Student: Which two sequences are we starting from?

Tutor: The target is a DinB family protein from Sphingobacteriaceae, possibly just one domain of it, and the binder is an 83-residue minibinder.

Target: MAALPIDSFLEIFDELYIGSYGKSFTWVIDRDPGQGFIDVIKAISAEDASRPLNQSGSTIAAHTEHLRWSLNYALTFFEGKQERRDWNESWKVKAVTTEEWKNLQSTLLNEYIAVRTAVLEATNLDNPQFLTGVMALLPHAAYHLGAIKQMVLMLKE
Starting binder: SDERRRFLERLASIAEEIVRELDDPASRNSEHLDRLRRLLRIAIAIFEFAADDDDDDEDDDEKLAALAKLLPRASERLKALRQ

Every structure and every binding outcome we discuss is computed by a prediction model; no assay has measured any of it.

Student: What does the site look like?

Tutor: It is mostly helical, with a loop at Tyr21, Gly22 and Lys23. One part is acidic, with Asp7, Glu11, Asp14 and Asp39. Another is greasier, with Ile18, Ile38, Leu109 and Ile113. Two binder helices cover it. In the predicted pose, helix 1 sets Ile14 against target Ile113 and pairs Glu17 with target Arg116. Helix 2 brings several arginines to the acids, and Ile42, Ile46 and Phe49 to the greasy surface.

Student: Take F49R first. Phe49 is on helix 2, against target Ile38, Lys42, Gln105, Ser106 and Leu109. What does arginine do there?

Tutor: It ranks worse than the starting design, which stays the incumbent. Arg49 finds partners: a salt bridge with target Asp39, a side-chain hydrogen bond to Ile18's backbone, and contact with Ile18 and Ile38. But the pose is different, and contact with Gln105, Ser106 and Leu109 is gone. Probably the new polar bonds don't repay the lost aromatic surface.

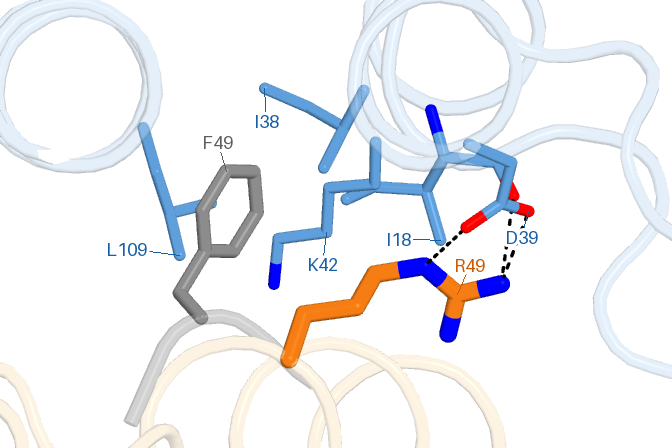
Close-up of F49R, old side chain gray, new one orange and target Ile18, Ile38, Asp39, Lys42 and Leu109 blue, with the old binder laid onto the new pose. Dashes in these pictures mark polar contacts in a single prediction; the text follows the consensus of the predictions, so the two can differ.

Student: And a negative charge at the same position, F49D?

Tutor: Another predicted loss. Asp49 hydrogen-bonds to target Ser106 and still touches Leu109, but no longer reaches Ile38, Lys42 or Gln105. On helix 1, Arg10 also loses its hold on target Asn110 and Ile113. Aspartate is likely too small and polar to fill phenylalanine's place.

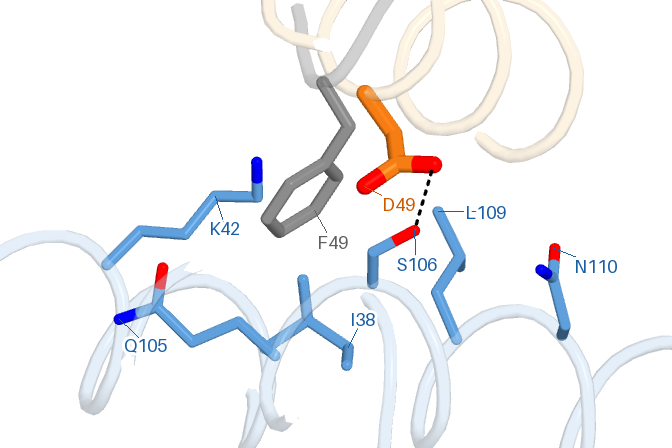
Close-up of F49D, with target Ile38, Lys42, Gln105, Ser106, Leu109 and Asn110.

Student: The next mutant is R35H. Arg35, on helix 2, forms a salt bridge with target Asp7. Can histidine stand in?

Tutor: The prediction says no: the mutant ranks worse, and the model cannot place His35 with confidence. Histidine is shorter and often uncharged, so it is presumably a weaker partner for an aspartate.

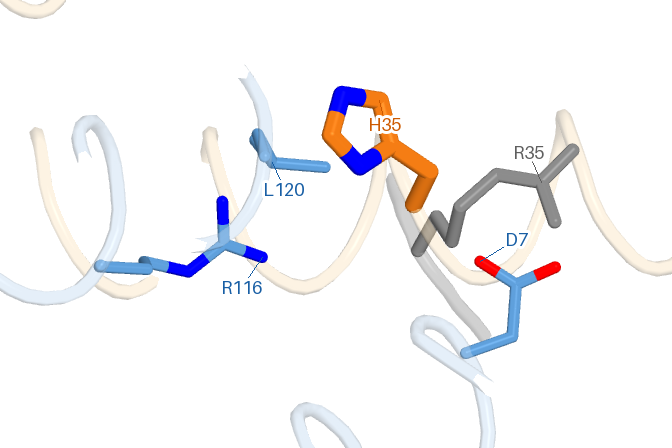
Close-up of R35H, with target Asp7, Arg116 and Leu120.

Student: Back to position 49, this time with proline: F49P?

Tutor: This substitution is predicted to be very harmful, and the incumbent is unchanged. No trustworthy placement emerges, so there are no new contacts to read. Proline has no aromatic ring and tends to disrupt helices, and either could plausibly contribute.

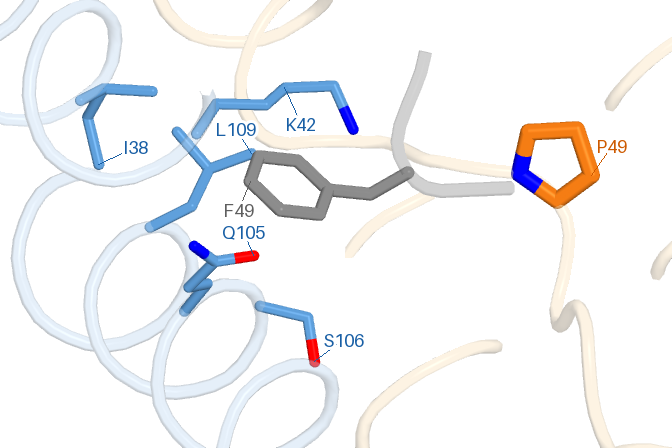
Close-up of F49P laid onto the earlier design's pose, with target Ile38, Lys42, Gln105, Ser106 and Leu109.

Student: Now a double mutant, S13L with R38F. Ser13, on helix 1, only grazes target Thr117. Arg38, on helix 2, pairs with target Asp14, though Lys23 and Arg116 are also near.

Tutor: Together they bring a large predicted loss, with neither new side chain confidently placed. R38F removes the positive charge facing Asp14, which may hurt, but the pair can't tell us how much each substitution costs.

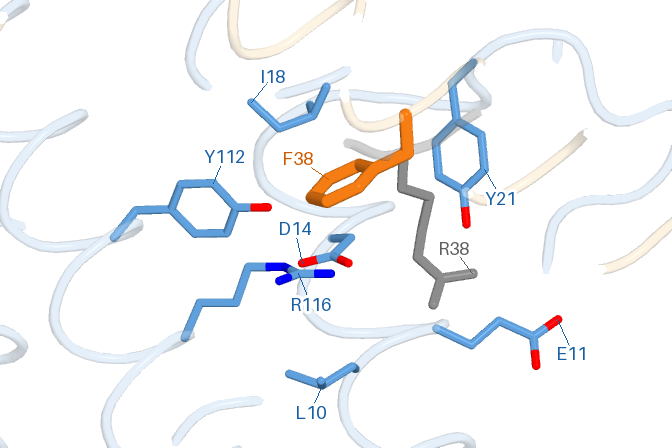
Close-up of R38F, with target Leu10, Glu11, Asp14, Ile18, Tyr21, Tyr112 and Arg116.

Student: What about R38L with R41L? Arg41 is one helical turn or so along, touching target Ile18 and Tyr21 and pairing with Asp39.

Tutor: The pair ranks worse than the incumbent, again without a reliable position for either leucine. Two positive charges facing Asp14 and Asp39 disappear at once, a likely reason for the loss. How the cost divides between them stays open.

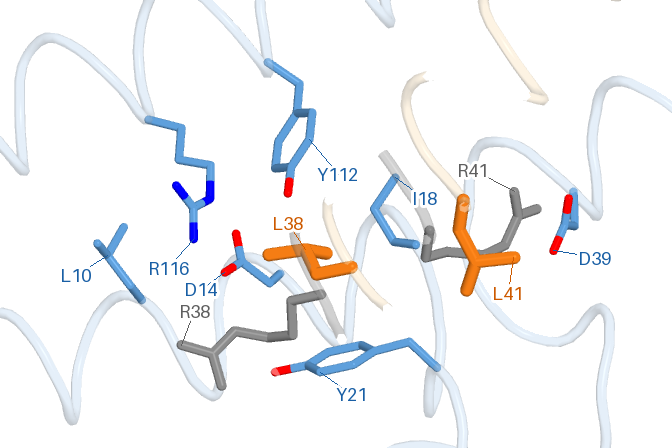
Close-up of R38L and R41L, with target Leu10, Asp14, Ile18, Tyr21, Asp39, Tyr112 and Arg116.

Student: Then R37Y. Arg37, on helix 2, lies against target Tyr21. Does an aromatic suit it?

Tutor: Not by this prediction: the mutant falls far behind. One might expect two tyrosines to sit well together, yet Tyr37 gets no dependable placement. Arg37's single contact is too little to explain so large a drop.

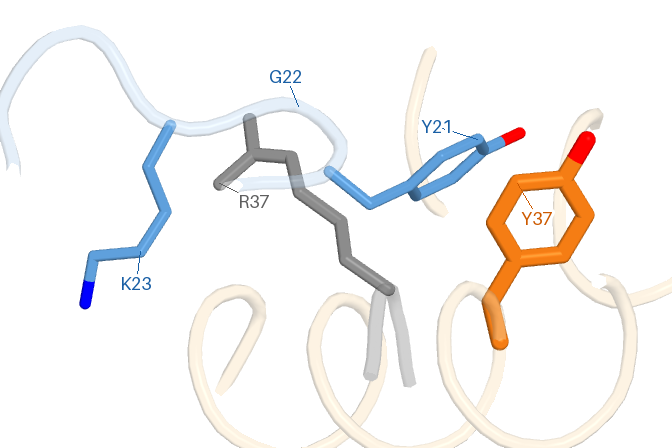
Close-up of R37Y laid onto the earlier design's pose, with target Tyr21, Gly22 and Lys23.

Student: E48L changes a helix 2 residue that is only at the fringe of target Lys42. Does it matter?

Tutor: It does in the prediction, which is a loss. Leu48 still only skims Lys42, so the local contacts don't account for it. The visible changes are elsewhere: on helix 1, Arg10 lets go of target Asn110 and Ile14 of Ile113. Why that follows from position 48 is unclear.

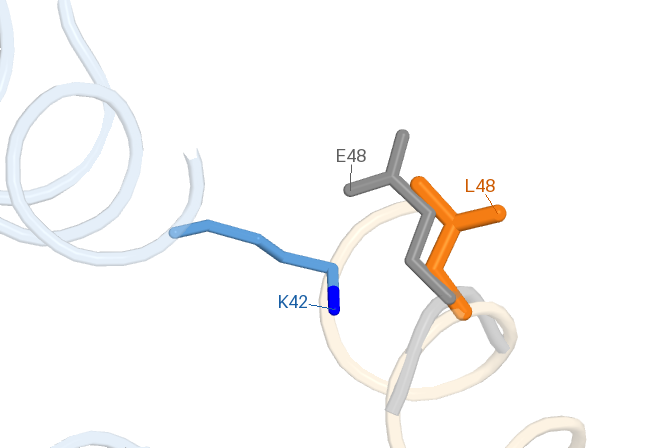
Close-up of E48L, with target Lys42.

Student: Next, R10N with E31R. Arg10, on helix 1, hydrogen-bonds to Asn110's backbone and touches Asn110, Ile113 and Ala114. Glu31, on helix 2, sits near target Asp7, negative beside negative.

Tutor: This pair ranks better and becomes the incumbent. Asn10 hydrogen-bonds to target Asn110 and still touches Ile113, while Arg31 forms a salt bridge with Asp7. Swapping a like charge for an opposite one plausibly helps, but the two substitutions arrive together, so neither can claim the gain.

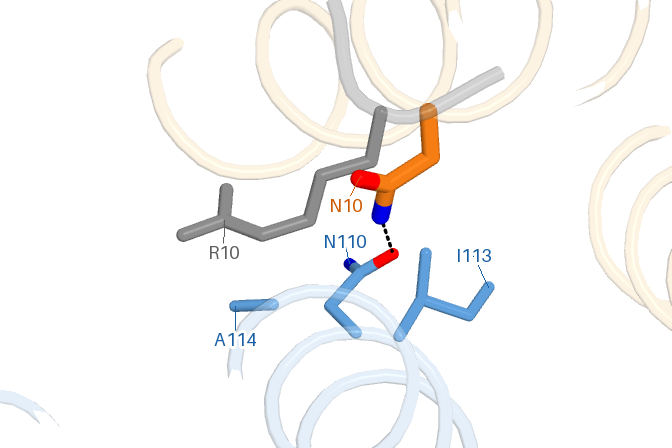
Close-up of R10N, with target Asn110, Ile113 and Ala114.

Student: With Asn10 and Arg31 now in place, what if position 10 turns greasy, N10L?

Tutor: A predicted loss, so Asn10 stays. Leu10 keeps the contact with target Ile113 but gives up the hydrogen bond to Asn110, which a leucine side chain cannot make. That missing bond is the likeliest local reason. Nearby, Glu3 also loses its touch on target Thr107.

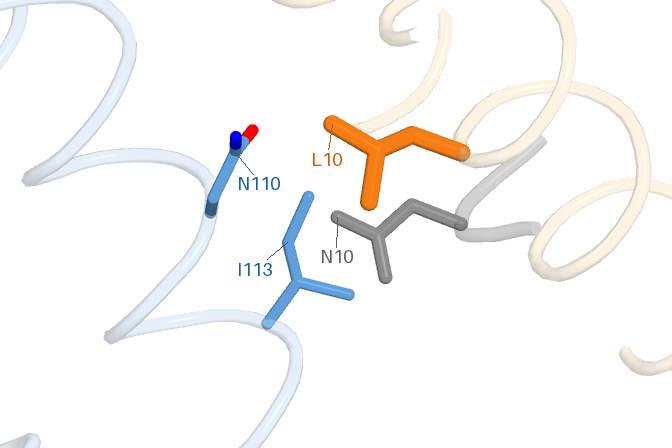
Close-up of N10L, with target Asn110 and Ile113.

Student: D34K looks tempting. Asp34, on helix 2, rests against target Lys23 but is also close to Glu11, another acid.

Tutor: Even so, the mutant ranks worse. Lys34 still lies against Lys23, now positive beside positive, and that repulsion may outweigh any relief near Glu11. Arg37 also drops its contact with target Gly22.

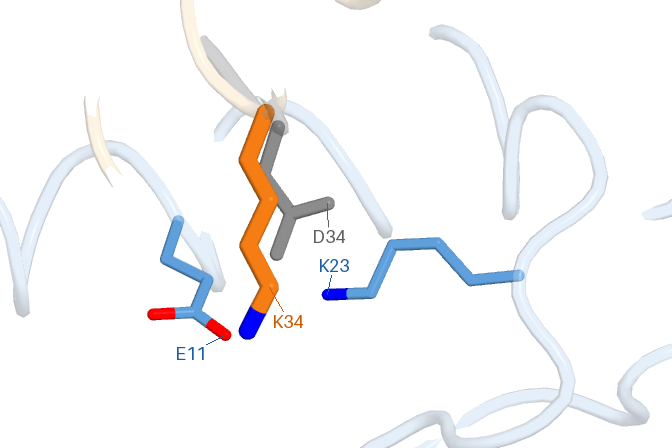
Close-up of D34K, with target Glu11 and Lys23.

Student: S13T adds just one methyl group on helix 1, beside target Thr117. Is that harmless?

Tutor: Far from it: the predicted loss is large, and the model has no settled position for Thr13. Ser13 makes so little contact that the interface offers no clear explanation. Limited room for a bigger side chain is one possibility.

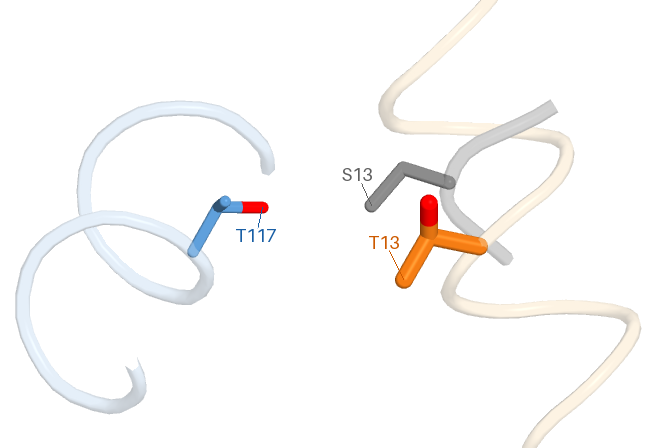
Close-up of S13T, with target Thr117.

Student: Does R35H fare differently now that Arg31 also faces Asp7?

Tutor: It ranks far worse than the new incumbent. Arg35 has its own salt bridge with target Asp7, and His35 again lacks a confident placement. Evidently Arg31 doesn't make up for the change, perhaps because histidine is a poorer charge partner.

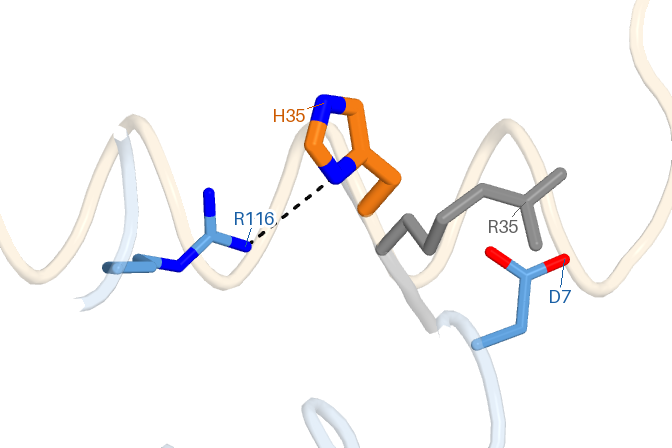
Close-up of R35H, with target Asp7 and Arg116.

Student: And F49D, retried on this incumbent?

Tutor: Much worse than the incumbent, by prediction. Asp49 holds no lasting contact with the target, and the pose shifts. Arg35 trades target Asp7 for Asp14 and Glu11, while Glu3 loses Thr107. Losing the large aromatic side chain is again the probable cause.

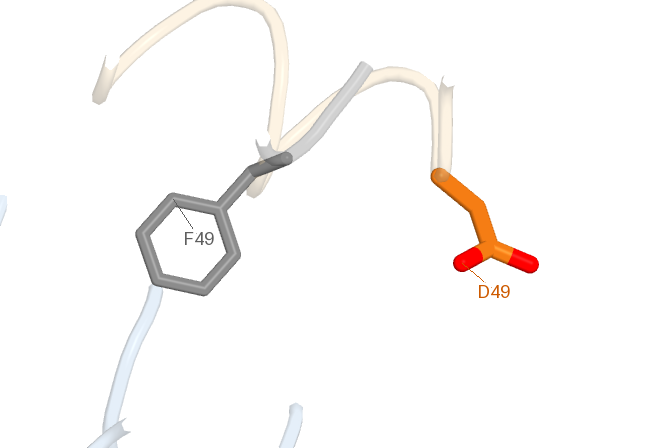
Close-up of F49D, with the old binder laid onto the new pose and no target residue close enough to be drawn.

Student: Another pair: N10M, which is greasy but flexible, with R31H on helix 2.

Tutor: The double mutant is predicted to be very harmful. Met10 still meets target Ile113 but loses the hydrogen bond to Asn110, and His31 keeps no steady contact where Arg31 had paired with Asp7. Glu17's salt bridge with Arg116 goes too. Both lost polar links may matter, but their shares can't be separated.

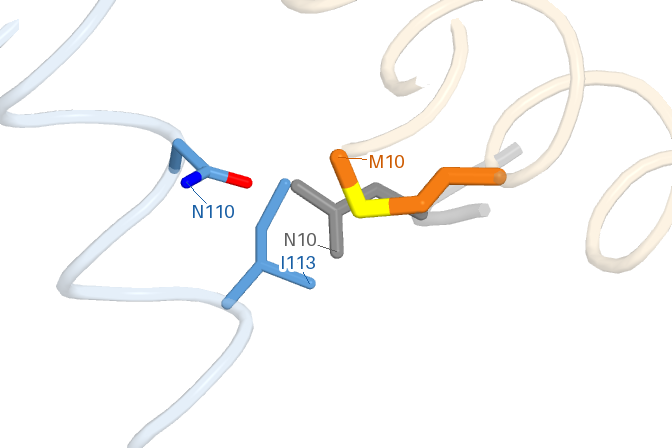
Close-up of N10M, with target Asn110 and Ile113.

Student: A45I enlarges a small helix 2 residue that touches target Leu109. Is there a use for the extra bulk?

Tutor: Yes, a predicted gain, and this mutant becomes the incumbent. Ile45 keeps Leu109 and adds target Ile18, so the larger greasy side chain probably covers more greasy surface. Arg6 also comes to rest against Asn110, and Asp34 now forms a salt bridge with Lys23.

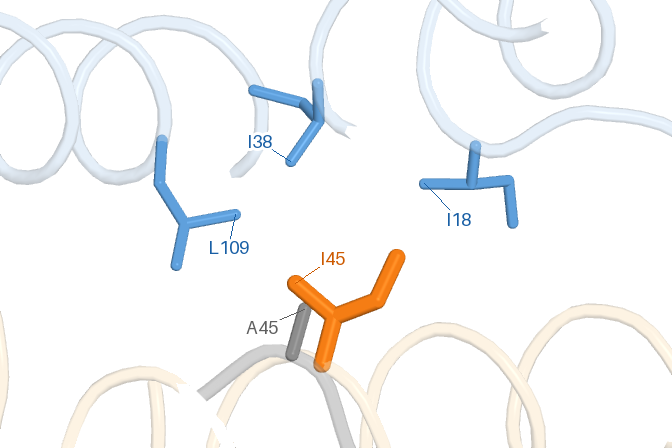
Close-up of A45I, with target Ile18, Ile38 and Leu109.

Student: With Ile45 kept, consider E21R plus R37A. Glu21, on helix 1, has no steady target contact; Arg37 lies against target Gly22.

Tutor: The pair ranks worse. Arg21 gains no contact, and Ala37 merely brushes target Tyr21. Helix 1 loses more: Asn10's hydrogen bond to Asn110's backbone, Ile14's contact with Ile113 and Glu17's salt bridge with Arg116. Alanine's smaller size may contribute, but the substitutions aren't separated.

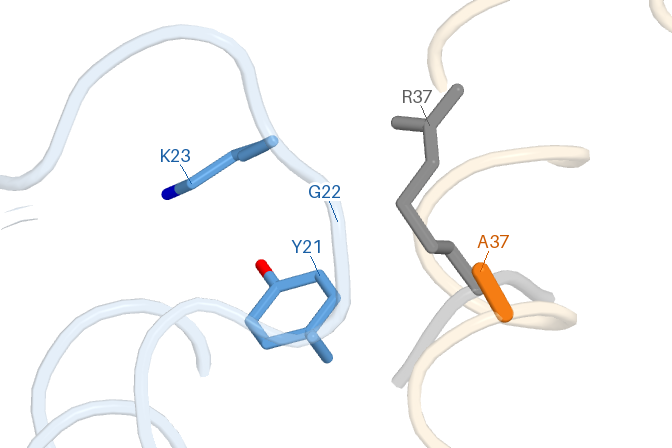
Close-up of R37A, with target Tyr21, Gly22 and Lys23.

Student: So which design finishes best?

Tutor: The one carrying R10N, E31R and A45I, predicted to rank far better than the starting design.

Final binder: SDERRRFLENLASIAEEIVRELDDPASRNSRHLDRLRRLLRIAIIIFEFAADDDDDDEDDDEKLAALAKLLPRASERLKALRQ

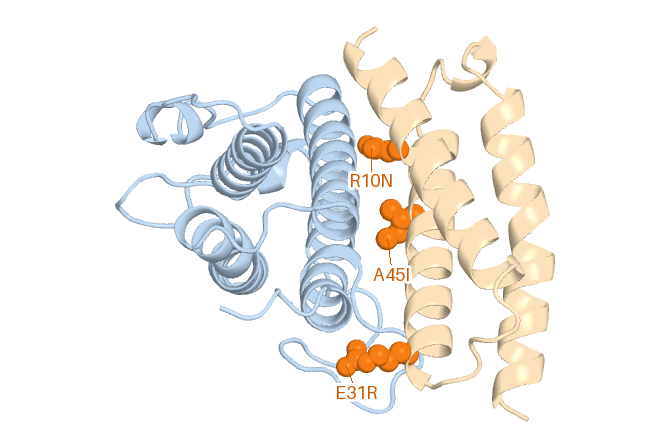
The whole final complex, target pale blue and binder pale orange, with the side chains that differ from the start as orange spheres.

Student: What does this target want from a binder?

Tutor: The predictions favor a greasy core with matched charges around it. Position 49 wants phenylalanine against Ile38, Lys42, Gln105, Ser106 and Leu109; arginine, aspartate and proline all lose there. Position 45 favors isoleucine over alanine, reaching Ile18 and Leu109. Ile14, Ile42 and Ile46 complete the core, though no substitution tests them.

Opposite the acids, arginine is favored. At 35, facing Asp7, histidine loses twice. Arginine at 31, 38 and 41 fits the same pattern, but those positions change only in pairs, so their separate worth is unsettled. Near Lys23, position 34 favors aspartate over lysine.

At position 10, asparagine suits Asn110: leucine alone loses, and methionine loses alongside R31H. Asparagine's own gain over arginine came with E31R, so its share is unknown.

Avoid enlarging Ser13: threonine alone is very harmful, and leucine fails in a pair. Keep Arg37 and Glu48 too, since R37Y and E48L each rank worse, for reasons the contacts leave unclear.